Substitutions in an antibody against Thermomonas acyl carrier protein

The target is acyl carrier protein from Thermomonas: MQTTDIFEALSALVVERYGTPATPLEPGTRQSDLAIDSILMLDLLMDIEDRFGFRFRSMELPRDPALSDLVALIESSLAAARPGH

The starting antibody Fv, with its heavy chain (HC) and light chain (LC) each numbered sequentially, is: VH: EVQLQQSGPELVKPGASVKMSCKASGYTFTSYSINWVKQSHGKSLEWIGRIRPRDGKTFYNQKFKGKATLTVDKSSRTAHMELRSLTSADSALYFCVRGFTEGEWGTTYWGQGTTVTVSS VL: DILLTQSPAILSVSPGERVSFSCRASQSVVFLLHWYQQRTNGSPRLVIKYASTLDSGIPSRFSGSGSGTDFTLSINSVESEDIADYYCQQTFSRSGTFGGGTKLEIK

Structure prediction before any mutation:
Amino acid sequence: MQTTDIFEALSALVVERYGTPATPLEPGTRQSDLAIDSILMLDLLMDIEDRFGFRFRSMELPRDPALSDLVALIESSLAAARPGH
Amino acid sequence: EVQLQQSGPELVKPGASVKMSCKASGYTFTSYSINWVKQSHGKSLEWIGRIRPRDGKTFYNQKFKGKATLTVDKSSRTAHMELRSLTSADSALYFCVRGFTEGEWGTTYWGQGTTVTVSS
Amino acid sequence: DILLTQSPAILSVSPGERVSFSCRASQSVVFLLHWYQQRTNGSPRLVIKYASTLDSGIPSRFSGSGSGTDFTLSINSVESEDIADYYCQQTFSRSGTFGGGTKLEIK
């Protein structure tokens, strides 16, 4: 799976939860642009875990993260080197 | 090893309720959601809902709102599903399922199923 | 709701033949589509996750492909132990819907 696939899935989830934004979502779209507070952000991250089938090893994000920051976190978590045993 | 052990078969009358259990072992119970799936007579699979044990938050398939109630008991590492106002349409095999959580490395874990038979 | 349409309903093939199972989504699920095998009297078993990732312990004759709305599960040389029902599931939406299944029969 590619980084652009992860962004597409994340963007669709954001639209599902918070509605269609006035401008199209971009990798640079930030949490503040979406008017998502810290409580809503935590709930979003947990929903991502259930849908994508992984657990975040760390939920460390920069202040006011962009969608690209979430994509990077998802990508690293999906590819984490842990044997299936 | 991850295991989900479900309660035994239920024979119940129409209009009654039934509560079945799913006991988890071999992993940290609060770290994984438990999903419930209905299988009617060995045919289609229908997702009923899921419950997050950490805080008890539930998500339901709209078709099953008012029919199914999902709960967890963290101390016994057990998830429960109650089905109410039973009809013959509720006769089915019901699975509890823990989804994969290790991305490309993980797998799903299914209970053995609980058969519910609603006899008129 | 995202509808998953599996076709055909029944595949009947001889041992050693290649077989393909189709799953089509009513809207894009990107890569969040998974395949399960269920043998008679058994619980479903994960075969393919994320459209194309083979689950651990599944024979290499199984493969998955596709993205978006059209997905395929393939067995390149069918064996008798592959007699089962096969289901696709999407986890893109909150509801996590399943397809109606395809039954594989041999001989």

All structures and effects on binding are computed estimates, untested by experiment.

1. HC p.Phe100Leu changes a CDR-H3 ring lying against target Gly53, and LC p.Ser93Leu changes a CDR-L3 residue grazing target Glu16 and Arg51. Is the variant predicted to bind more tightly than the parent sequence, here the starting antibody? No, far less tightly. No reliable complex emerges. Leucine may cover the glycine poorly or crowd LC position 93, but the two effects cannot be separated.

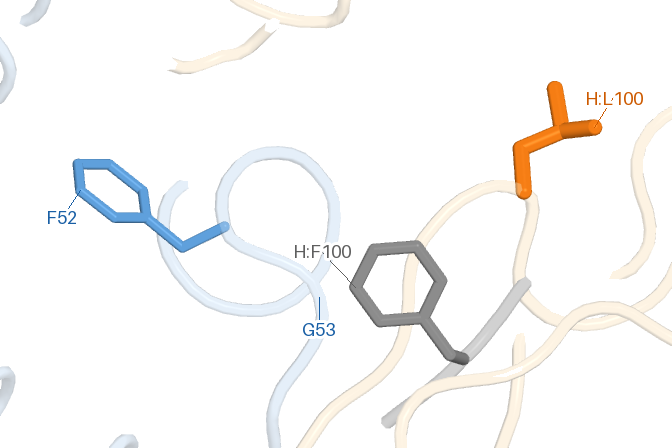
HC p.Phe100Leu is overlaid on the parent pose near target Phe52 and Gly53, with the old side chain gray, the new one orange and target residues blue. The close-ups each come from a single predicted structure, whose polar contacts are dashed; a bond that most other predictions lack is treated as absent in the text.

2. This step combines HC p.Arg54Tyr, HC p.Lys57Gln and LC p.Thr91Tyr. In CDR-H2, Arg54 brushes target Met46 and Lys57 forms a salt bridge with target Asp43, while Thr91 hydrogen-bonds to the backbone of target Arg51. Does predicted binding retain, exceed or fall short of the parent level? It falls far short, with no dependable pose. Losing the charge pair or adding bulky rings could be responsible.

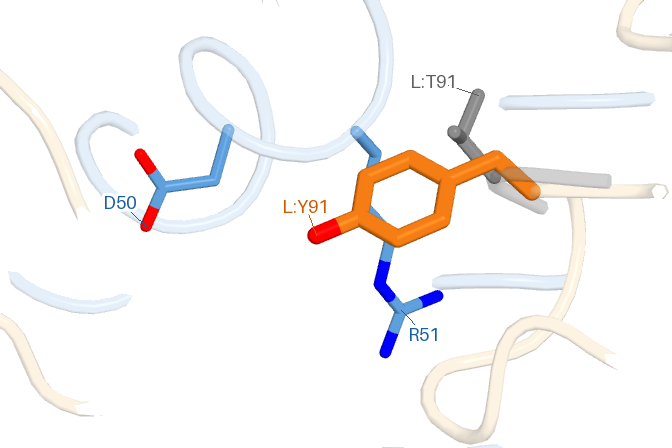
LC p.Thr91Tyr is shown with target Asp50 and Arg51.

3. LC p.Ser93Arg alone replaces the serine that lightly touches target Glu16 and Arg51. Is the variant expected to bind less or more avidly than the parent sequence? Far less avidly. The model cannot place it with confidence. Although arginine could in principle pair with Glu16, this position may have little room for a long side chain.

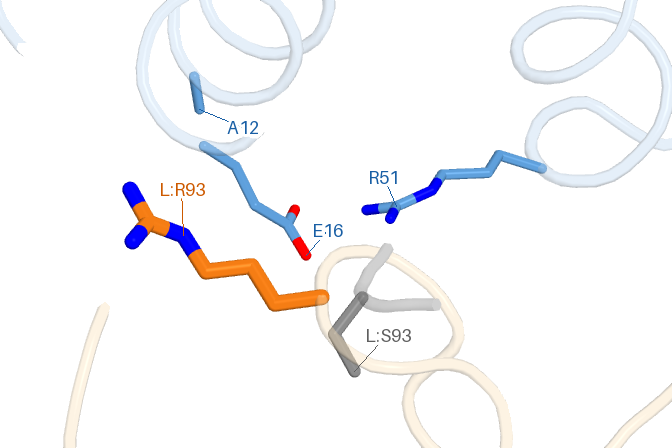
LC p.Ser93Arg appears beside target Ala12, Glu16 and Arg51.

4. HC p.Gly99Arg and HC p.Glu104Tyr come with LC p.Val30Gly. In CDR-H3, Gly99 has no steady contact and Glu104 skims target Met1 and Leu78. In CDR-L1, Val30 rests on target Asp5, Glu8 and Ala9. Would these substitutions help or hurt the predicted interaction? They help, and the variant becomes the parent sequence. Tyr104 packs against target Met1, Leu78 and Ala79, while Arg99 only grazes target Asp50 and Gly30 only grazes target Asp5. A ring plausibly suits that nonpolar patch better than a carboxylate, though no substitution earns the credit alone.

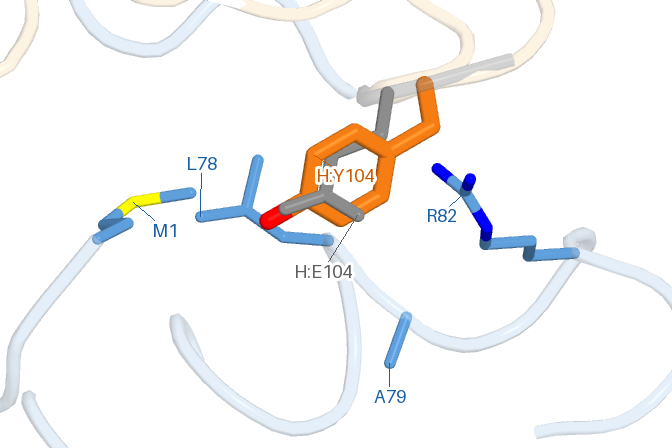
HC p.Glu104Tyr is shown with target Met1, Leu78, Ala79 and Arg82.

5. HC p.Phe100Thr, p.Gly103Trp and p.Tyr104Trp all fall in CDR-H3. Phe100 covers target Gly53, Gly103 shares a backbone hydrogen bond with it, and Tyr104 lies on target Met1, Leu78 and Ala79. Is the prediction a gain, a loss or a wash? A large loss, with no trustworthy pose. Adjacent tryptophans may overfill the site or distort the loop, and threonine offers less surface than phenylalanine.

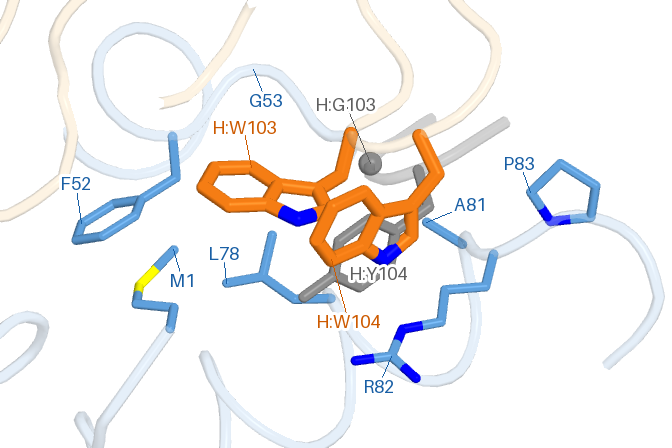
HC p.Tyr104Trp and p.Gly103Trp are shown near target Met1, Phe52, Gly53, Leu78 and Arg82.

6. HC p.Trp105Ser replaces a CDR-H3 ring that packs against Ala81 and Arg82 in the target's C-terminal tail. Is the variant predicted to bind more tightly than the parent sequence? No, much less tightly. No convincing complex forms. Serine probably cannot replace the broad indole face, which suits both an alanine methyl group and a long arginine side chain.

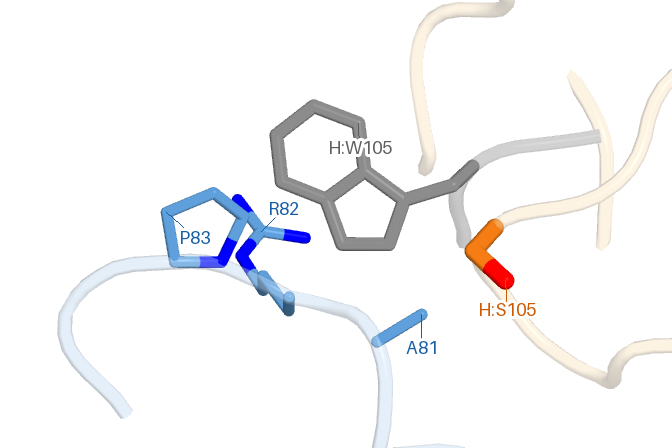
HC p.Trp105Ser is overlaid on the parent pose beside target Ala81, Arg82 and Pro83.

7. HC p.Ser31Thr and HC p.Arg54Glu accompany LC p.Ser28Gly. The backbone of Ser31, in CDR-H1, hydrogen-bonds to target Arg55. Arg54 packs on target Met46 near the like charge of target Arg55, and Ser28 brushes target Glu8. Is the parent's predicted binding retained, exceeded or missed? It is missed by a wide margin. Thr31 keeps the backbone bond, Glu54 merely grazes Met46, and Gly28 has no steady contact. Lost packing may outweigh any relief of repulsion.

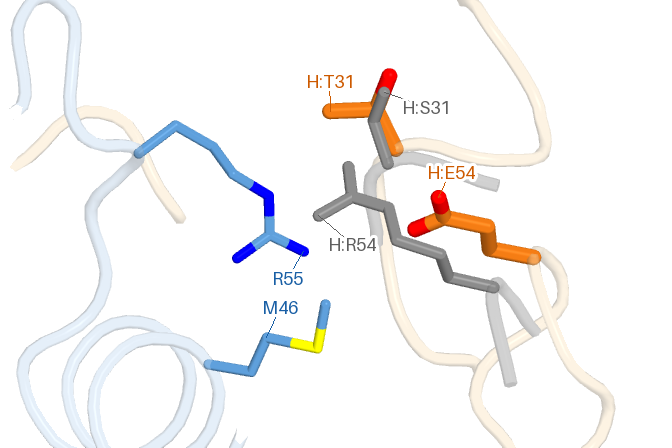
HC p.Ser31Thr and p.Arg54Glu appear with target Met46 and Arg55.

8. HC p.Phe100Tyr adds a hydroxyl to the ring on target Gly53, and LC p.Ser93Gln lengthens a residue just touching target Arg51. Should the variant bind less or more avidly in the model? Much less avidly. Tyr100 still covers Gly53, and Gln93 lightly touches target Glu16 and Arg51. These similar contacts do not explain the drop.

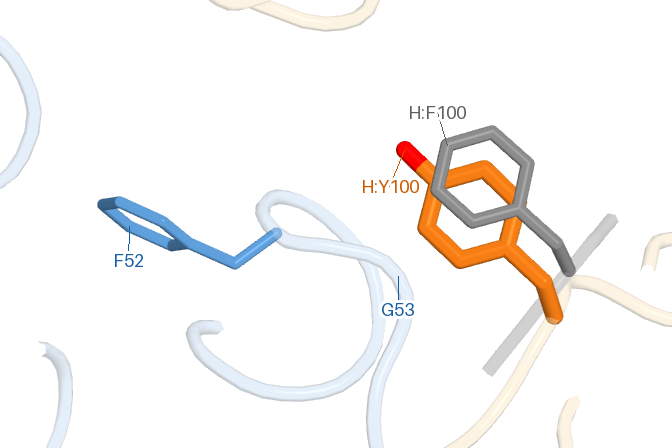
HC p.Phe100Tyr is shown with target Phe52 and Gly53.

9. HC p.Tyr104Phe joins LC p.Phe31Tyr and LC p.Leu32Val. Tyr104 contacts target Met1, Leu78 and Ala79. In CDR-L1, Phe31 lies against target Met1, Asp5, Ile6 and Phe52, and Leu32 also meets Phe52. Would the set help or hurt modeled binding? It hurts greatly, leaving the pose uncertain. All three changes border the same largely nonpolar patch, so even conservative swaps may together spoil the fit.

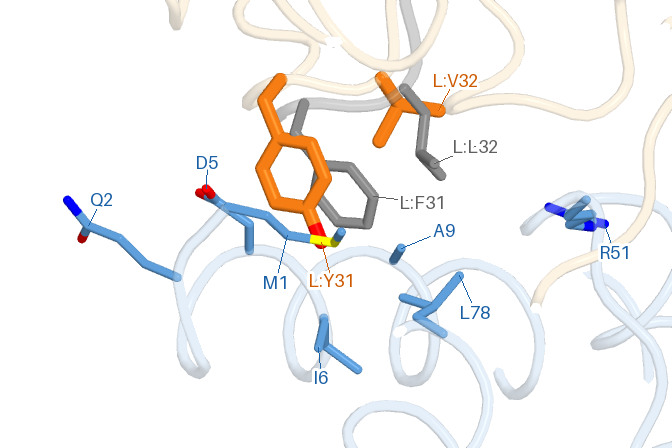
LC p.Phe31Tyr and p.Leu32Val are overlaid on the parent pose near target Met1, Asp5, Ile6, Arg51 and Leu78.

10. HC p.Arg50Leu removes CDR-H2 salt bridges to target Asp47 and Asp50, and LC p.Ser93Tyr enlarges the serine grazing target Arg51. Is the computed result a gain, a loss or a wash? A heavy loss. The antibody adopts a different pose, with Leu50 on target Leu42, and Tyr93 packing on target Arg63 and making a backbone hydrogen bond to target Ser38. Arg50 may help anchor the original pose on the acidic helix, though the tyrosine could also drive the shift.

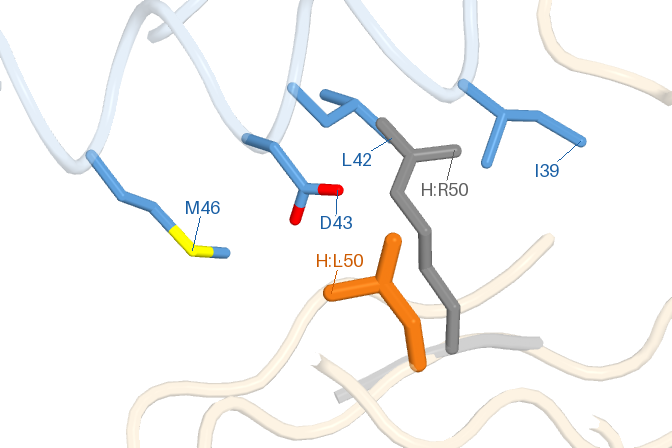
HC p.Arg50Leu is shown near target Ile39, Leu42, Asp43 and Met46, with the parent laid onto the variant's pose.

11. HC p.Ser31Gly and HC p.Gly103Gln are paired with LC p.Arg94Phe. Ser31 and Gly103 use their backbones to bond with target Arg55 and Gly53, respectively, while Arg94 in CDR-L3 sits near the like charges of target Arg17 and Arg51. Does the model predict tighter binding than for the parent sequence? No, far weaker, with no settled pose. Any charge relief may be outweighed by a ring in polar surroundings or a side chain at HC position 103.

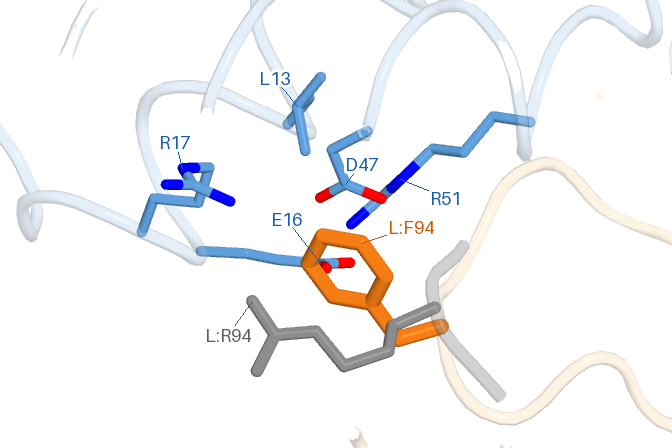
LC p.Arg94Phe is overlaid on the parent pose among target Leu13, Glu16, Arg17, Asp47 and Arg51.

12. HC p.Phe100Met and HC p.Gly103Lys alter two contacts with target Gly53, and LC p.Arg94Lys alters the residue near target Arg17 and Arg51. Does expected binding match, exceed or fall short of the parent's? It falls well short, and no reliable complex appears. Lys94 keeps the positive charge, while the HC substitutions may disturb the close approach to Gly53.

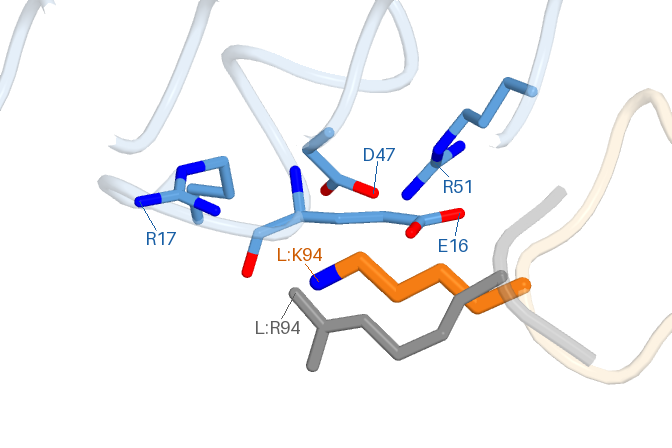
LC p.Arg94Lys is overlaid on the parent pose near target Glu16, Arg17, Asp47 and Arg51.

13. HC p.Glu102Gln neutralizes a CDR-H3 residue whose backbone hydrogen-bonds to that of target Gly53. Is the variant predicted to bind less or more avidly? Far less avidly, without a credible pose. Glutamine could make the same bond, so that contact does not explain the result. The negative charge may matter near the target's arginines.

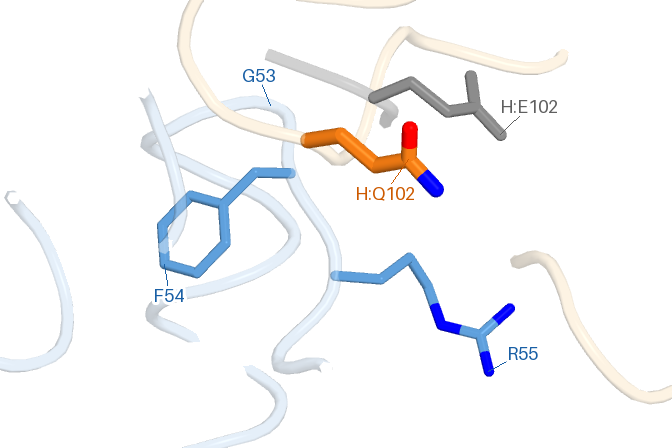
HC p.Glu102Gln is overlaid on the parent pose beside target Gly53, Phe54 and Arg55.

14. LC p.Phe31Val alone replaces the ring touching target Met1, Asp5, Ile6 and Phe52. Would it help or hurt the predicted interaction? It hurts severely, and the antibody finds no dependable placement. Lost packing need not be the cause, since valine branches close to the backbone and may sit awkwardly in this loop.

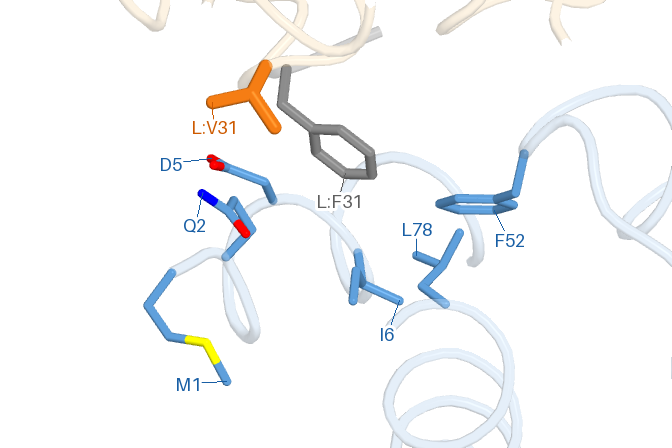
LC p.Phe31Val is shown with target Met1, Asp5, Ile6 and Phe52.

15. HC p.Thr108Ser changes a CDR-H3 residue with no steady target contact, and LC p.Arg94Ser replaces the arginine near target Arg17 and Arg51. Does the model give a gain, a loss or a wash? A gain, and both substitutions enter the parent sequence. Ser94 hydrogen-bonds to target Glu16 through both backbone and side chain, while Ser108 stays out of contact. HC Arg52 gains a salt bridge to target Asp47 and HC Phe59 packs on target Arg17, although HC Arg50 now nears that arginine and LC Thr91 loses its bond to target Arg51. Trading repulsion for hydrogen bonds is the likely benefit, but Ser94 is not tested alone.

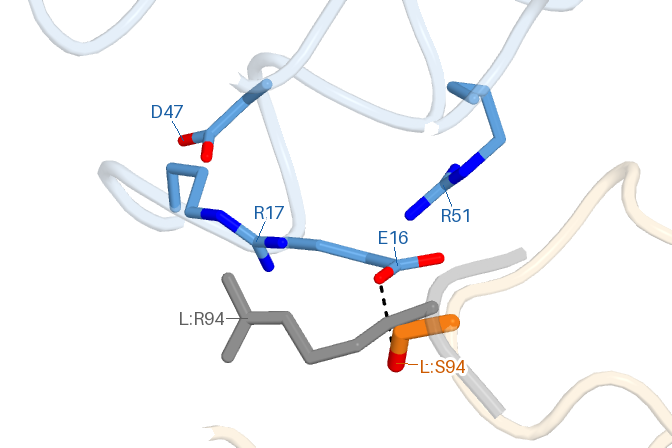
LC p.Arg94Ser appears with target Glu16, Arg17, Asp47 and Arg51.

16. HC p.Trp105Ser is tried in the new parent sequence, where the tryptophan hydrogen-bonds to the backbone of target Ala80 and packs on target Arg82. Is this variant expected to bind more tightly? No, far less tightly, and its pose is unresolved. The same result in two backgrounds suggests that the indole is important for holding the target's tail.

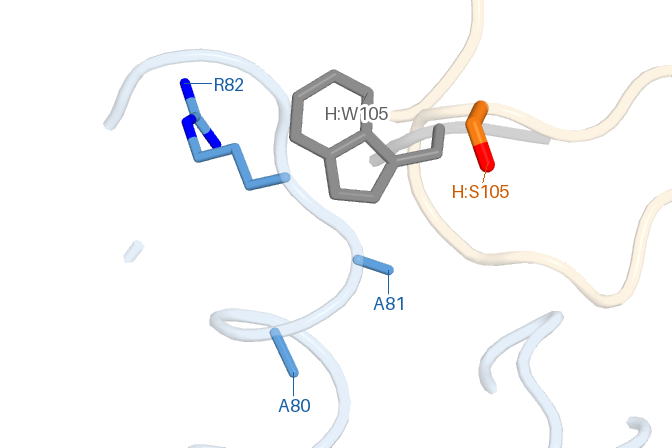
HC p.Trp105Ser is shown with target Ala80, Ala81 and Arg82.

17. LC p.Phe31Gly removes the side chain lying against target Met1, Asp5, Ile6 and Phe52. Does the variant retain, exceed or fall short of the parent's predicted binding? It exceeds it and becomes the parent sequence. Gly31 only brushes Met1 and Asp5. HC Tyr104 trades packing on target Met1 for hydrogen bonds to the backbones of Met1 and target Leu78, and HC Arg52 gains a salt bridge to target Asp50. HC Asp55 is no longer close to target Asp43, and HC Thr101 stops packing on target Arg55. Glycine may give the interface room or flexibility to settle that valine does not.

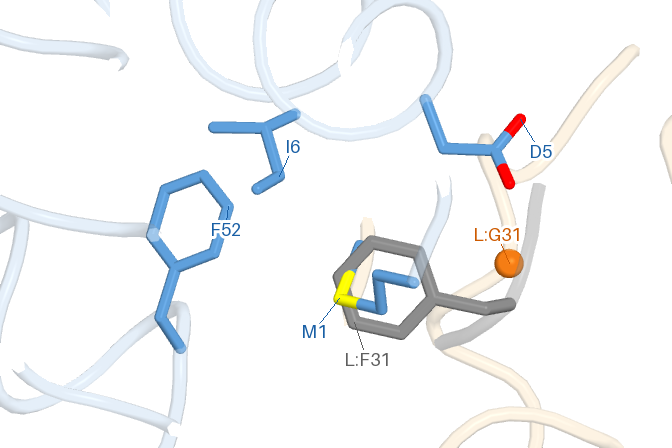
LC p.Phe31Gly is shown with target Met1, Asp5, Ile6 and Phe52.

18. HC p.Arg52Lys, p.Phe59Ser and p.Gly103Leu come together. Arg52 packs on target Met46 and pairs with target Asp50, Phe59 grazes target Asp47, and Gly103 bonds to the backbone of target Gly53. Is modeled binding less or more avid than the parent's? Much less avid, with no reliable pose. Lysine may not reproduce arginine's contacts, and leucine may crowd CDR-H3, but neither effect is isolated.

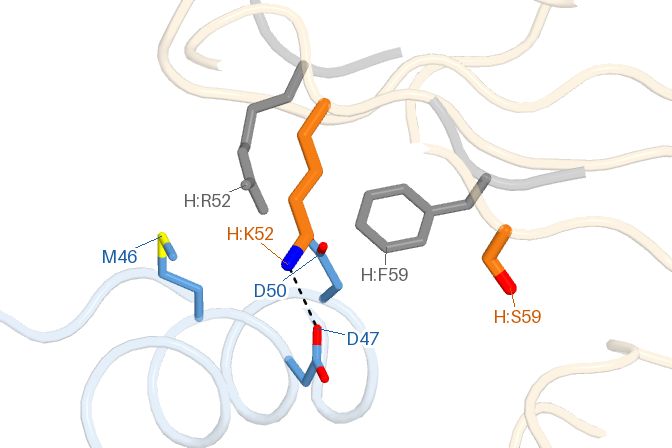
HC p.Arg52Lys and p.Phe59Ser appear with target Met46, Asp47 and Asp50.

The best design overall comes from step 17. It carries HC p.Gly99Arg, p.Glu104Tyr and p.Thr108Ser with LC p.Val30Gly, p.Phe31Gly and p.Arg94Ser, and it is predicted to bind far better than the starting antibody, with a confidently modeled interface.

Its sequence is: VH: EVQLQQSGPELVKPGASVKMSCKASGYTFTSYSINWVKQSHGKSLEWIGRIRPRDGKTFYNQKFKGKATLTVDKSSRTAHMELRSLTSADSALYFCVRRFTEGYWGTSYWGQGTTVTVSS VL: DILLTQSPAILSVSPGERVSFSCRASQSVGGLLHWYQQRTNGSPRLVIKYASTLDSGIPSRFSGSGSGTDFTLSINSVESEDIADYYCQQTFSSSGTFGGGTKLEIK

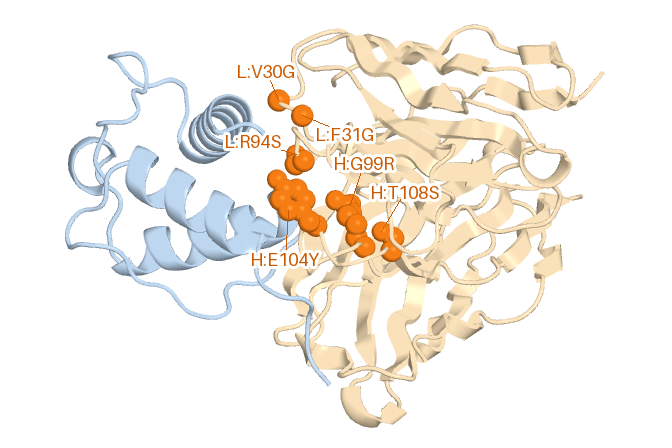
The final complex shows the target in pale blue, the antibody in pale orange and the side chains that differ from the start as orange spheres.

The predictions favor a binder whose CDR-H3 backbone pairs with the target's Gly53 to Arg55 loop, through HC Thr101, Glu102 and Gly103. They also favor aromatic residues around that contact: HC Phe100 on target Gly53, HC Tyr104 on target Leu78 and Ala79, and HC Trp105 on the tail from target Ala80 to Arg82. LC Leu32 and Tyr50 cover target Met1 and Phe52, and LC Phe92 lies on the helix bearing target Glu8, Ala9 and Ala12.

On the polar side, the models favor arginines at HC 50 and 52 facing target Asp50, and a small hydrogen-bonding residue at LC 94 facing target Glu16, in place of a positive charge near target Arg17 and Arg51. At LC 31 they prefer glycine to phenylalanine or valine.

The clearest things to avoid, each predicted to hurt on its own, are serine at HC 105, glutamine at HC 102, arginine at LC 93 and valine at LC 31. Every variant that replaces HC Phe100 or HC Gly103, or enlarges LC Ser93 in other ways, also fares much worse in the predictions, although always alongside other substitutions.